# Tuning a nanobody against a chalcone-flavanone isomerase

The starting design is a 126-residue nanobody that sits against a chalcone-flavanone isomerase from Planctomycetota, possibly a single domain of that protein. No experiments are involved: every structure and binding effect is a computational prediction.

Target sequence: MLRRVLLCFFMFASIASTVHAEMGSQLKIGEQVLQLNGAGVRTKTFVQIYESGLYLQTPTQNAKAVLDGDELMAIRVRITSGFVNRASLVASLQEGLAQSTNGKPETLARETEQLQQALRDEVKKNDVFDFVYVPNKGLHVLKNGKVQGMIPGLAFKQALFGVWLSDSPVDKELRQAMLAGKHSSY

Starting design: QVQLVESGGGPVEAGGSLRLSCAASGRISSSITLAWFRQAPGKEREFLSVLDWLYNAVSIADSVKGRFTMSRDPAKITVYLQMNGLKPEDTAVYYCAAIRRDTSSTKVRESDFEDWGQGTQVTVSS

Here is the predicted structure of the unmutated complex.
């Protein structure tokens, strides 16, 4: 027990505060400007994997409003670790989709295939992915600002954003940070 | 419901080496986290190392860094603990443990591990 209490020295407390420096406060989509709602770091087993941020027209802390909203919004992911490659990124998203679809990812199998095709290229540290939902069109996948594919349907956007924002998120602390409801670090 | 079976323990002379194996089976997720612990007689269980399967990322406890390394066999869900420069104080039962789907952000604690093997004895003679 006492050795576990000493682990409250979380060696990464000060490190966690610096990871928000790379996430911009705004994201421009055409003539529309989205505001950073919140951002954080995905960490697994002491490994900082990527940072991600939620961009909205109007700030909110309400996950359901974001997931169900048929309006312009985006999630940005910046790879921060050399441990991440295409295979691990795809596998992590497939795992997240299994959770966000309540164990029924086959209901979106075609859309998941389209996502994999949009993520076909090599993935490396500092790559930036934008998952941009455009109402009435669907989810656009951008890599370093270049469109890689588009997946139609609000249902897939709900599932994909649910990887970060559902009640079974990939990372509970990251979810809280992305739903902060205002720019938290700039 | 992950079954963990350790093997490779036994007697070894001081300064020698052993490689422990832990085979995982059952309902395995690619998000599994696997770790090695040990418990010497009369002592509390001690964390040694942890491996994140998805990213193949490893952390080693400072007390054994430089002597112990952890690795995996990517063809099956099996992890290894390579132990070099063994000392009599390394005598312990060595346990493999798992977190089925790790969602913790910054710290992995012993209480987070859901499944445990029965352990394998390592005895280091002087």
């Amino acid at each position: 027990m006492l050795r576990r209490v000493l682990l409250c020295f979380f060696m990464f407390a000060s490190i966690a505060s610096t990871v928000h420096a790379e996430m911009g406060s705004q994201l421009k989509i055409g003539e529309q400007v989205l505001q950073l709602n919140g951002a954080g770091v995905r960490t697994k087993t002491f490994v900082q994997i990527y940072e991600s941020g939620l961009y909205l027209q109007t700030p909110t802390q309400n996950a359901k409003a974001v997931l169900d909203g048929d309006e312009l919004m985006a999630i940005r992911v910046r790879i921060t670790s050399g441990f991440v490659n295409r295979a691990s990124l795809v596998a992590s998203l497939q795992e997240g989709l299994a959770q966000s679809t309540n164990g029924k990812p086959e209901t979106l199998a075609r859309e998941t295939e389209q996502l994999q095709q949009a993520l076909r290229d090599e993935v490396k540290k500092n790559d930036v992915f934008d998952f941009v939902y455009v109402p009435n069109k669907g989810l656009h996948v951008l890599k370093n600002g270049k469109v890689q594919g588009m997946i139609p349907g609000l249902a897939f956007k709900q599932a994909l954003f649910g990887v970060w924002l559902s009640d079974s998120p990939v990372d509970k602390e990251l979810r809280q940070a992305m739903l902060a409801g205002k720019h938290s670090s700039y | 419901q992950v079954q963990l079976v350790e093997s490779g323990g036994g007697p070894v002379e001081a300064g020698g080496s052993l490689r422990l194996s832990c085979a995982a089976s059952g309902r395995i997720s690619s998000s599994i986290t696997l770790a090695w612990f040990r418990q010497a007689p009369g002592k509390e269980r001690e964390f040694l190392s942890v491996l994140d399967w998805l990213y193949n990322a490893v952390s080693i406890a400072d007390s054994v860094k430089g002597r112990f390394t952890m690795s995996r066999d990517p063809a099956k869900i099996t992890v290894y603990l390579q132990m070099n420069g063994l000392k009599p104080e390394d005598t312990a039962v060595y346990y493999c443990a798992a977190i089925r789907r790790d969602t913790s952000s910054t710290k992995v604690r012993e209480s987070d591990f859901e499944d445990w093997g029965q352990g394998t004895q390592v005895t280091v003679s002087s």

Numbering is sequential along each chain, with no antibody scheme, and residues are the binder's unless called the target's.

The binder gathers around target K44 and T45. In CDR1, S31 and T33 hydrogen-bond to this stretch. In CDR2, D52 forms a salt bridge with target K44, while L54, Y55 and A57 cover a patch that includes target I49, F83 and S88. From CDR3, R101 pairs with target E95 and D102 hydrogen-bonds to target T45. Each design is compared with the parent, the best so far.

## 1. T33->S

Problem: Is T33->S predicted to hurt or help binding?

Solution: It helps, and becomes the parent. Without the methyl group, this CDR1 residue keeps its hydrogen bond to target T45 but loses the one to target K44. The pose shifts: R101 gives up its salt bridge, D102 gains one with target R42, and T103 bonds backbone to backbone with target T45. The benefit may come from this reseating.

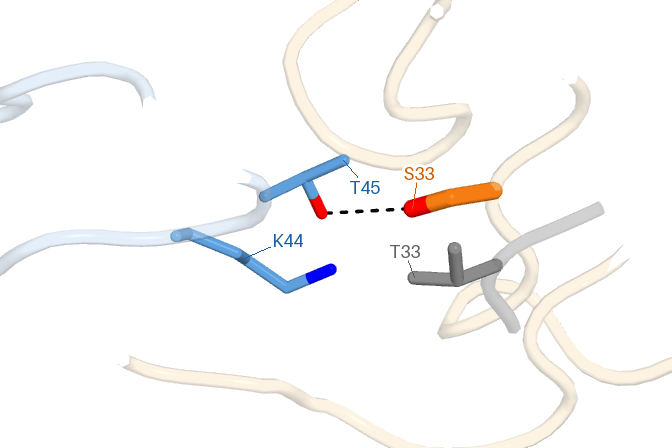
T33->S beside target K44 and T45, with the old side chain gray, the new one orange and target residues blue. Throughout, dashed lines are the polar contacts of just the one model drawn; only those that persist from model to model count as bonds in the text.

## 2. Y55->I

Problem: What is the predicted consequence of Y55->I, in brief?

Solution: A steep decline, with no reliable pose. Y55 lies against target K44, I49, V84 and S88 and hydrogen-bonds to target S92. Isoleucine is shorter and cannot make that bond, which may matter in this parent.

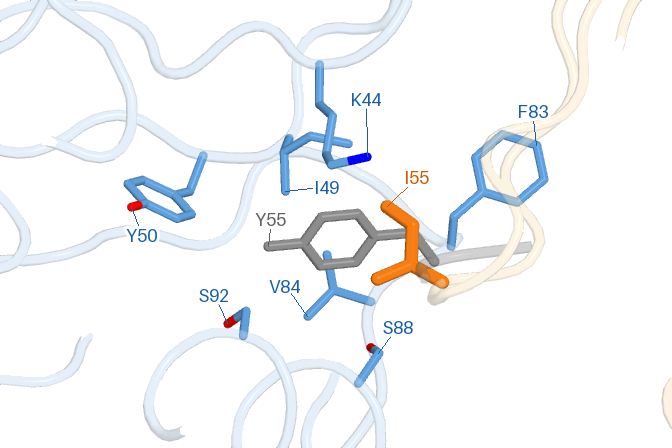
Y55->I, laid onto the parent's pose, near target K44, I49, S88 and S92.

## 3. L54->N

Problem: Does L54->N reduce predicted affinity?

Solution: Yes, it seems to fall. Leucine rests on target K44, A91 and S92, whereas asparagine hydrogen-bonds to the backbone of target S88. D52 also loses hold of target T45. A polar bond seems a poor trade for nonpolar packing here.

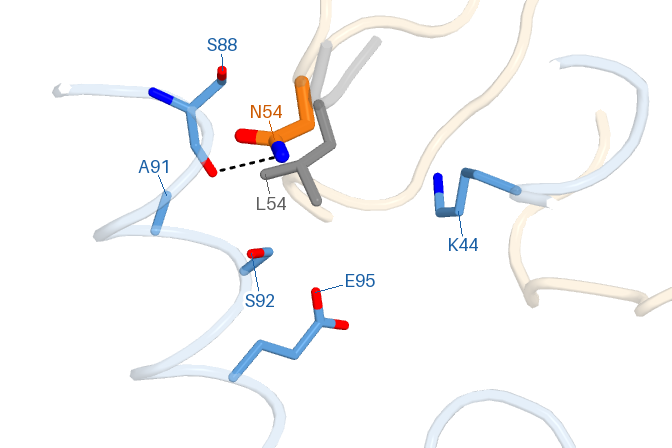
L54->N near target K44, S88, A91 and S92.

## 4. V108->F

Problem: Does V108->F do anything to modelled binding?

Solution: Yes, it weakens it. Valine in CDR3 touches target F46, and the ring reaches target T45 as well. However, S33 and V50 stop packing against that threonine, so the bulk may displace them.

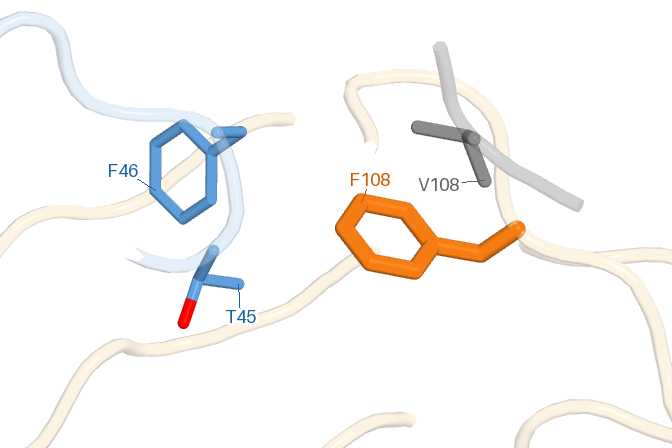
V108->F beside target T45 and F46.

## 5. K107->I

Problem: After K107->I, how does the binder compare with the parent?

Solution: It is predicted to bind worse. Lysine only grazes target F46, and isoleucine only grazes target T45. The cost may be indirect, since S33, V50 and D52 all lose contacts with target T45.

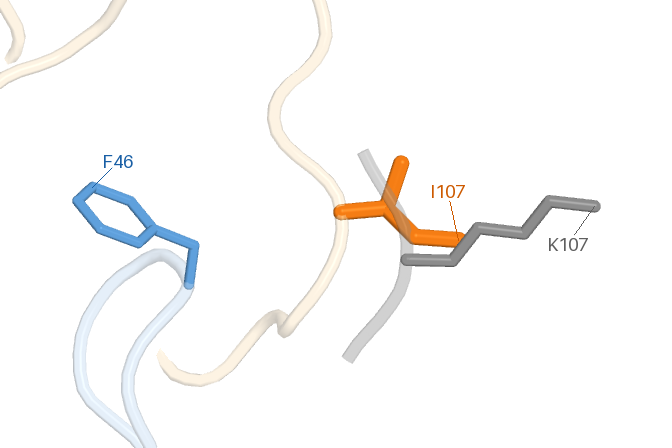
K107->I near target F46.

## 6. L54->S + K107->L + D112->M

Problem: Is L54->S + K107->L + D112->M expected to hurt or help?

Solution: It hurts. S54 exchanges leucine's packing for a hydrogen bond to target K44, L107 stays peripheral, and M112 settles against target F46. Losing leucine fits design 3, but no single change can be blamed.

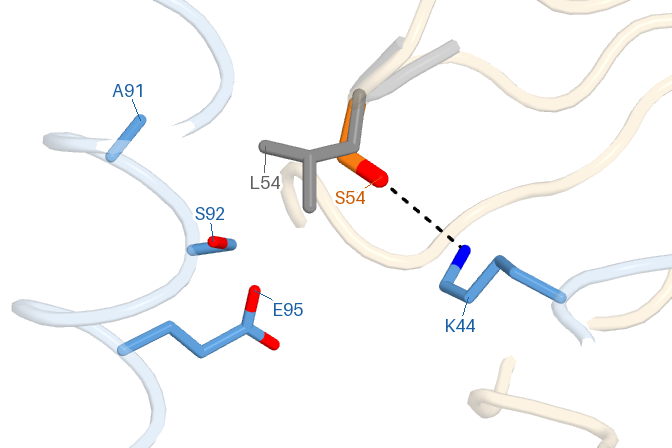
L54->S near target K44, A91 and S92.

## 7. S33->Y

Problem: How would you sum up the predicted effect of S33->Y?

Solution: A large decline, and the binder cannot be placed with confidence. Serine bonds to target T45 at close range, probably leaving no room for a ring.

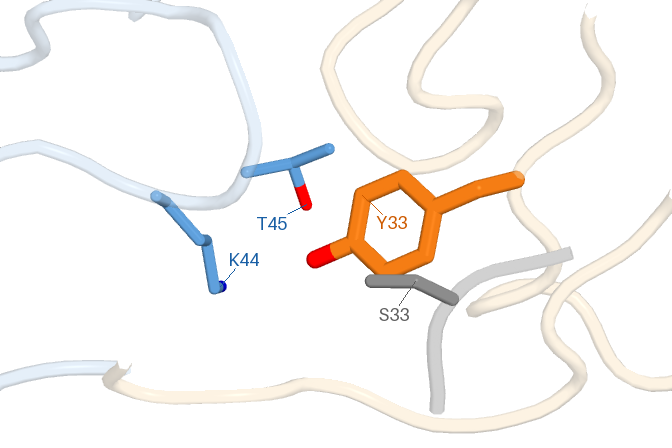
S33->Y beside target K44 and T45.

## 8. D52->E

Problem: Does D52->E lower computed affinity?

Solution: No, it seems steady, and the parent stays. The longer acid keeps the salt bridge to target K44 and drops the hydrogen bond to target T45. Keeping the charge appears sufficient in this setting.

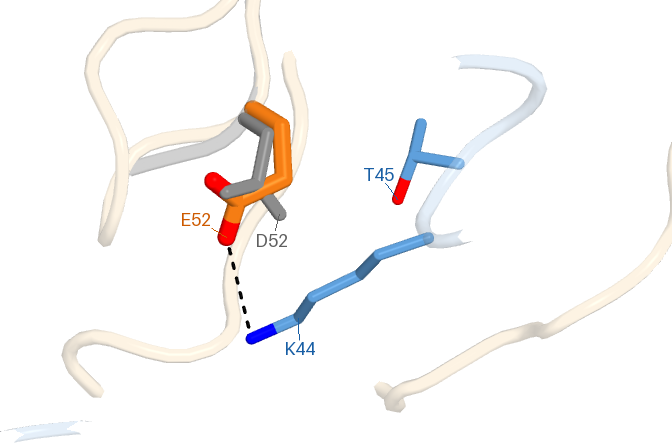
D52->E beside target K44 and T45.

## 9. Y55->F

Problem: Does Y55->F affect predicted binding at all?

Solution: Yes, it weakens it greatly, leaving the pose uncertain. Phenylalanine keeps the ring but lacks the hydroxyl that bonds to target S92, so this parent may depend on that bond.

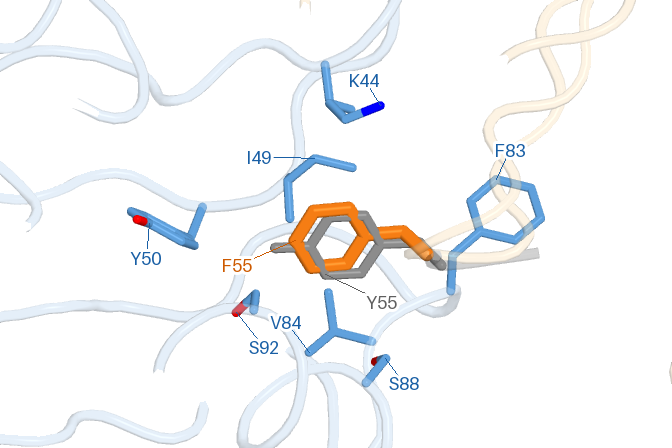
Y55->F near target K44, I49, S88 and S92.

## 10. V50->S + D52->K + S105->L

Problem: How does V50->S + D52->K + S105->L compare with the parent?

Solution: It is predicted to bind far worse, with no trustworthy pose. V50 packs against target T45 and F46, and S105 against the latter. Replacing D52 with a positive charge near target K44 is a plausible culprit, though it is not tested alone.

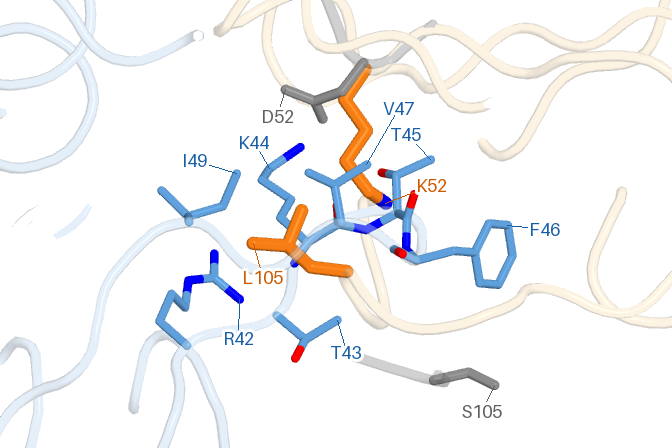
S105->L and D52->K, laid onto the parent's pose, near target K44, T45 and F46.

## 11. A57->Q

Problem: Should A57->Q hurt or help modelled binding?

Solution: It hurts badly, and no dependable pose emerges. Alanine nestles against target V47 and F83, a nonpolar spot probably too tight for a long polar side chain.

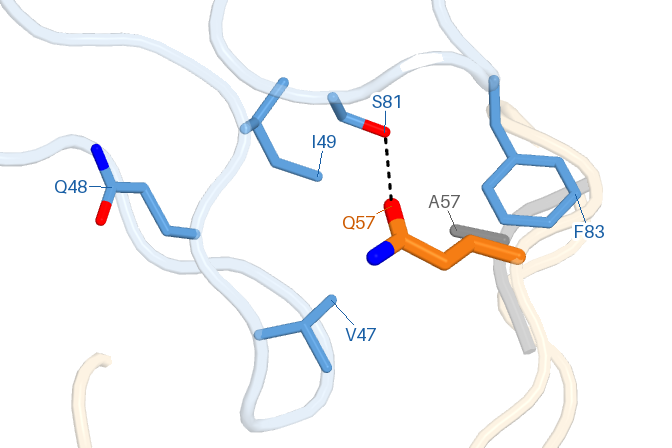
A57->Q near target V47 and F83.

## 12. Y55->H + T103->G + F113->Q

Problem: What is predicted for Y55->H + T103->G + F113->Q?

Solution: A sharp decline, with placement in doubt. Histidine shortens the reach toward target S92, and glycine may loosen the backbone that bonds to target T45. F113 only brushes target F46. Their effects cannot be separated.

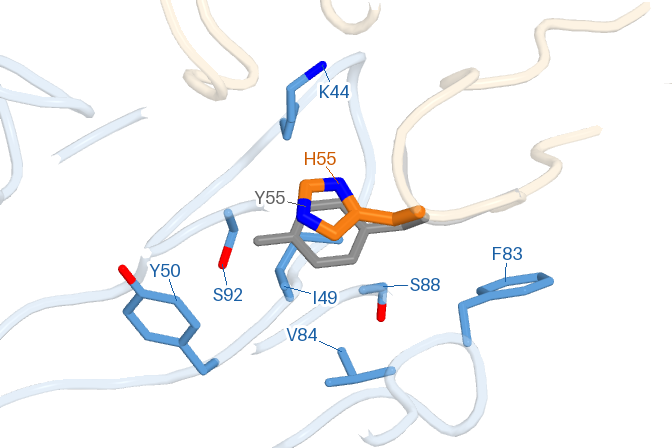
Y55->H, laid onto the parent's pose, near target K44, I49, S88 and S92.

## 13. Y55->I + T106->S + D112->L

Problem: Does Y55->I + T106->S + D112->L reduce predicted affinity?

Solution: No, it seems to rise greatly, and all three changes pass into the new parent. I55 touches target K44 and S88, S106 eases away from target T43, and L112 lays a nonpolar side chain against target F46, which aspartate hardly reached. D102 gains a salt bridge to target K44. Since Y55->I alone fares poorly, its effect evidently depends on one or both companions.

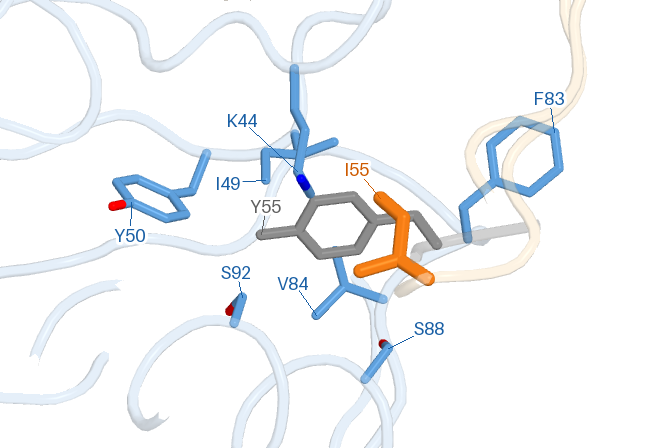
Y55->I near target K44, I49, S88 and S92.

## 14. S31->F + I55->S + N56->G

Problem: Does S31->F + I55->S + N56->G alter computed binding?

Solution: Yes, it weakens it severely, and the pose is unresolved. The changes remove the hydroxyl that now bonds to target E95, shrink the side chain against target K44 and S88, and add flexibility near target F83. Any could contribute.

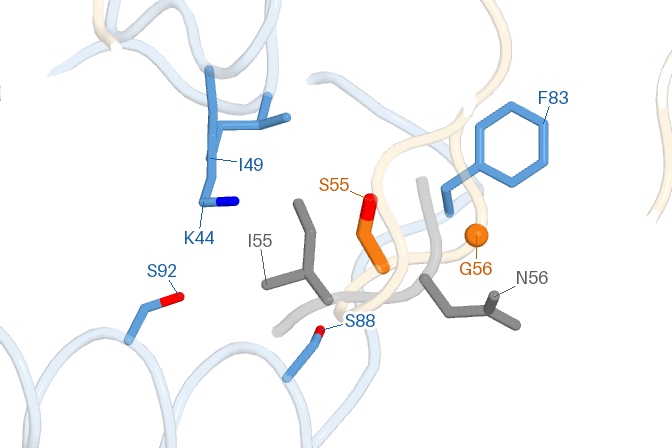
I55->S and N56->G near target K44, F83 and S88.

## 15. S33->T + I55->Y + T103->S

Problem: Where does S33->T + I55->Y + T103->S stand against the parent?

Solution: It is predicted to bind far worse. T33 and Y55 recover their starting contacts, and S103 keeps the backbone bond to target T45. Yet V50, D52 and residue 103 stop packing against that threonine, which may outweigh tyrosine's wider footprint.

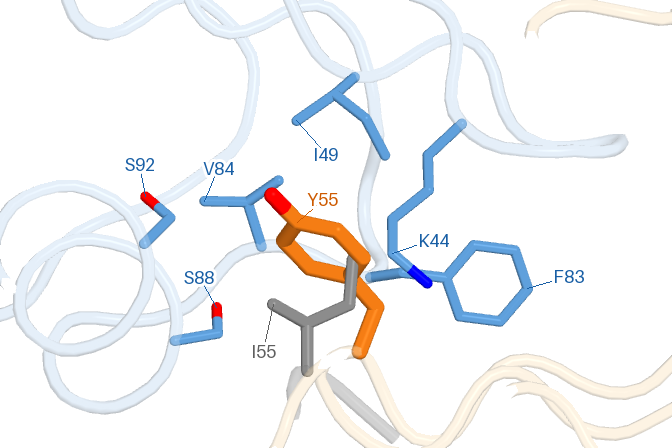
I55->Y near target K44, I49, F83, V84 and S88.

## 16. D52->E

Problem: On the current parent, is D52->E predicted to hurt or help?

Solution: It hurts greatly, with no credible pose. Aspartate engages target K44 and T45 just as it did before design 8, so its contacts do not explain the difference. Perhaps this parent has less room for the extra carbon.

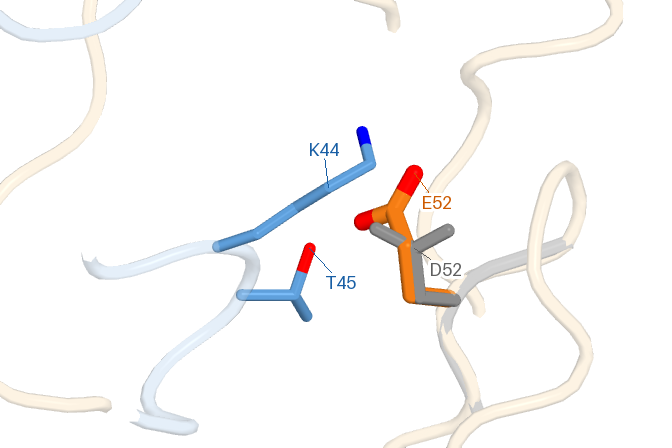
D52->E, laid onto the parent's pose, beside target K44 and T45.

## 17. S105->D + S106->R + K107->T

Problem: What, briefly, is expected of S105->D + S106->R + K107->T?

Solution: Improvement, and this becomes the parent. Where serine made only glancing contact, R106 forms salt bridges with target D171 and E173 and hydrogen-bonds to target T43 and the backbone of target V41. D105 and T107 sit at the fringe. Arginine's long, positive side chain is the likeliest source of the gain, though it is not isolated.

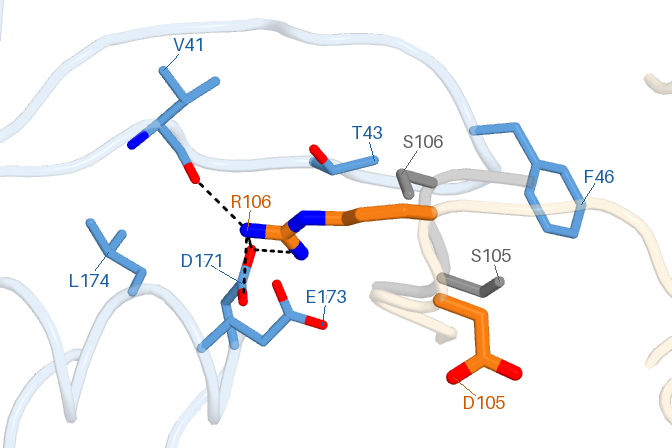
S106->R and S105->D near target V41, T43, D171 and E173.

## 18. I55->R + V58->Y + T103->D

Problem: Does I55->R + V58->Y + T103->D reduce modelled affinity?

Solution: Yes, it seems to plunge, with no convincing pose, so the parent stays. Arginine brings a positive charge where I55 meets target K44, I49 and S88. Tyrosine adds bulk near target V47 and F83, and aspartate adds charge beside target T45. Which matters most is unclear.

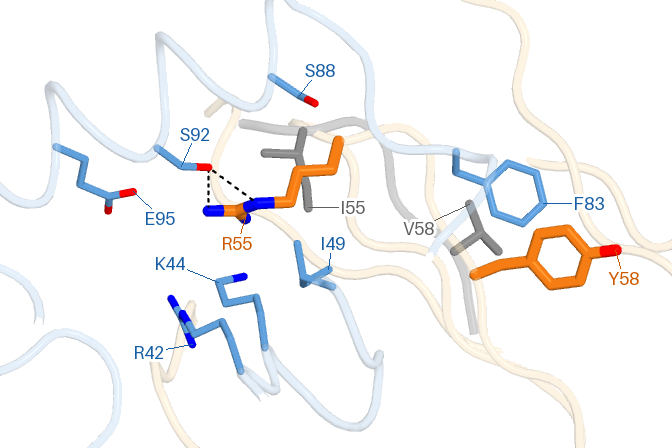
I55->R and V58->Y near target K44, I49, F83 and S88.

## What this target wants

Design 17 is the best overall, with a confidently modelled interface and far better predicted binding than the start. It carries T33->S + Y55->I + S105->D + T106->R + K107->T + D112->L.

Final design: QVQLVESGGGPVEAGGSLRLSCAASGRISSSISLAWFRQAPGKEREFLSVLDWLINAVSIADSVKGRFTMSRDPAKITVYLQMNGLKPEDTAVYYCAAIRRDTSDRTVRESLFEDWGQGTQVTVSS

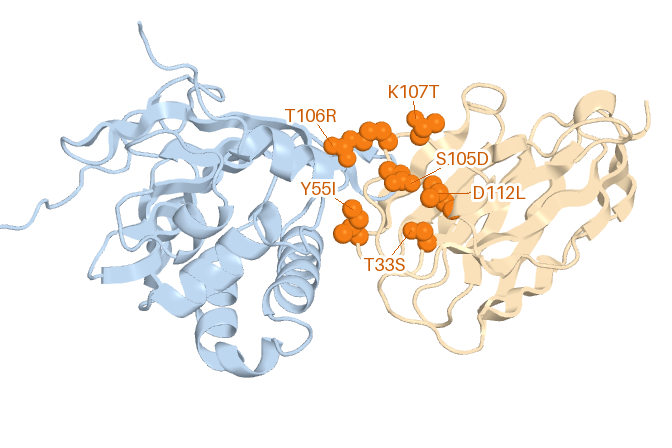
The final complex, with the target pale blue, the binder pale orange and side chains that differ from the start as orange spheres.

The predictions favor a close polar grip on target R42 through T45: a small serine at 33, aspartates at 52 and 102 facing the positive charges, and a backbone bond from T103. They also favor the CDR3 combination in which R106 reaches target D171 and E173.

Around this grip, they favor modest nonpolar side chains. V50, I99, V108 and L112 surround target F46, L54 rests on the helix at target A91, and A57 meets target F83. I55 fits against target K44, I49 and S88, but is favored only alongside other changes.

The predictions argue against bulk at 33, 57 and 108, polar replacements for L54, and probably positive charge facing target K44. Even D52->E, neutral in one parent, is costly in another, so each change needs judging in the design that will carry it.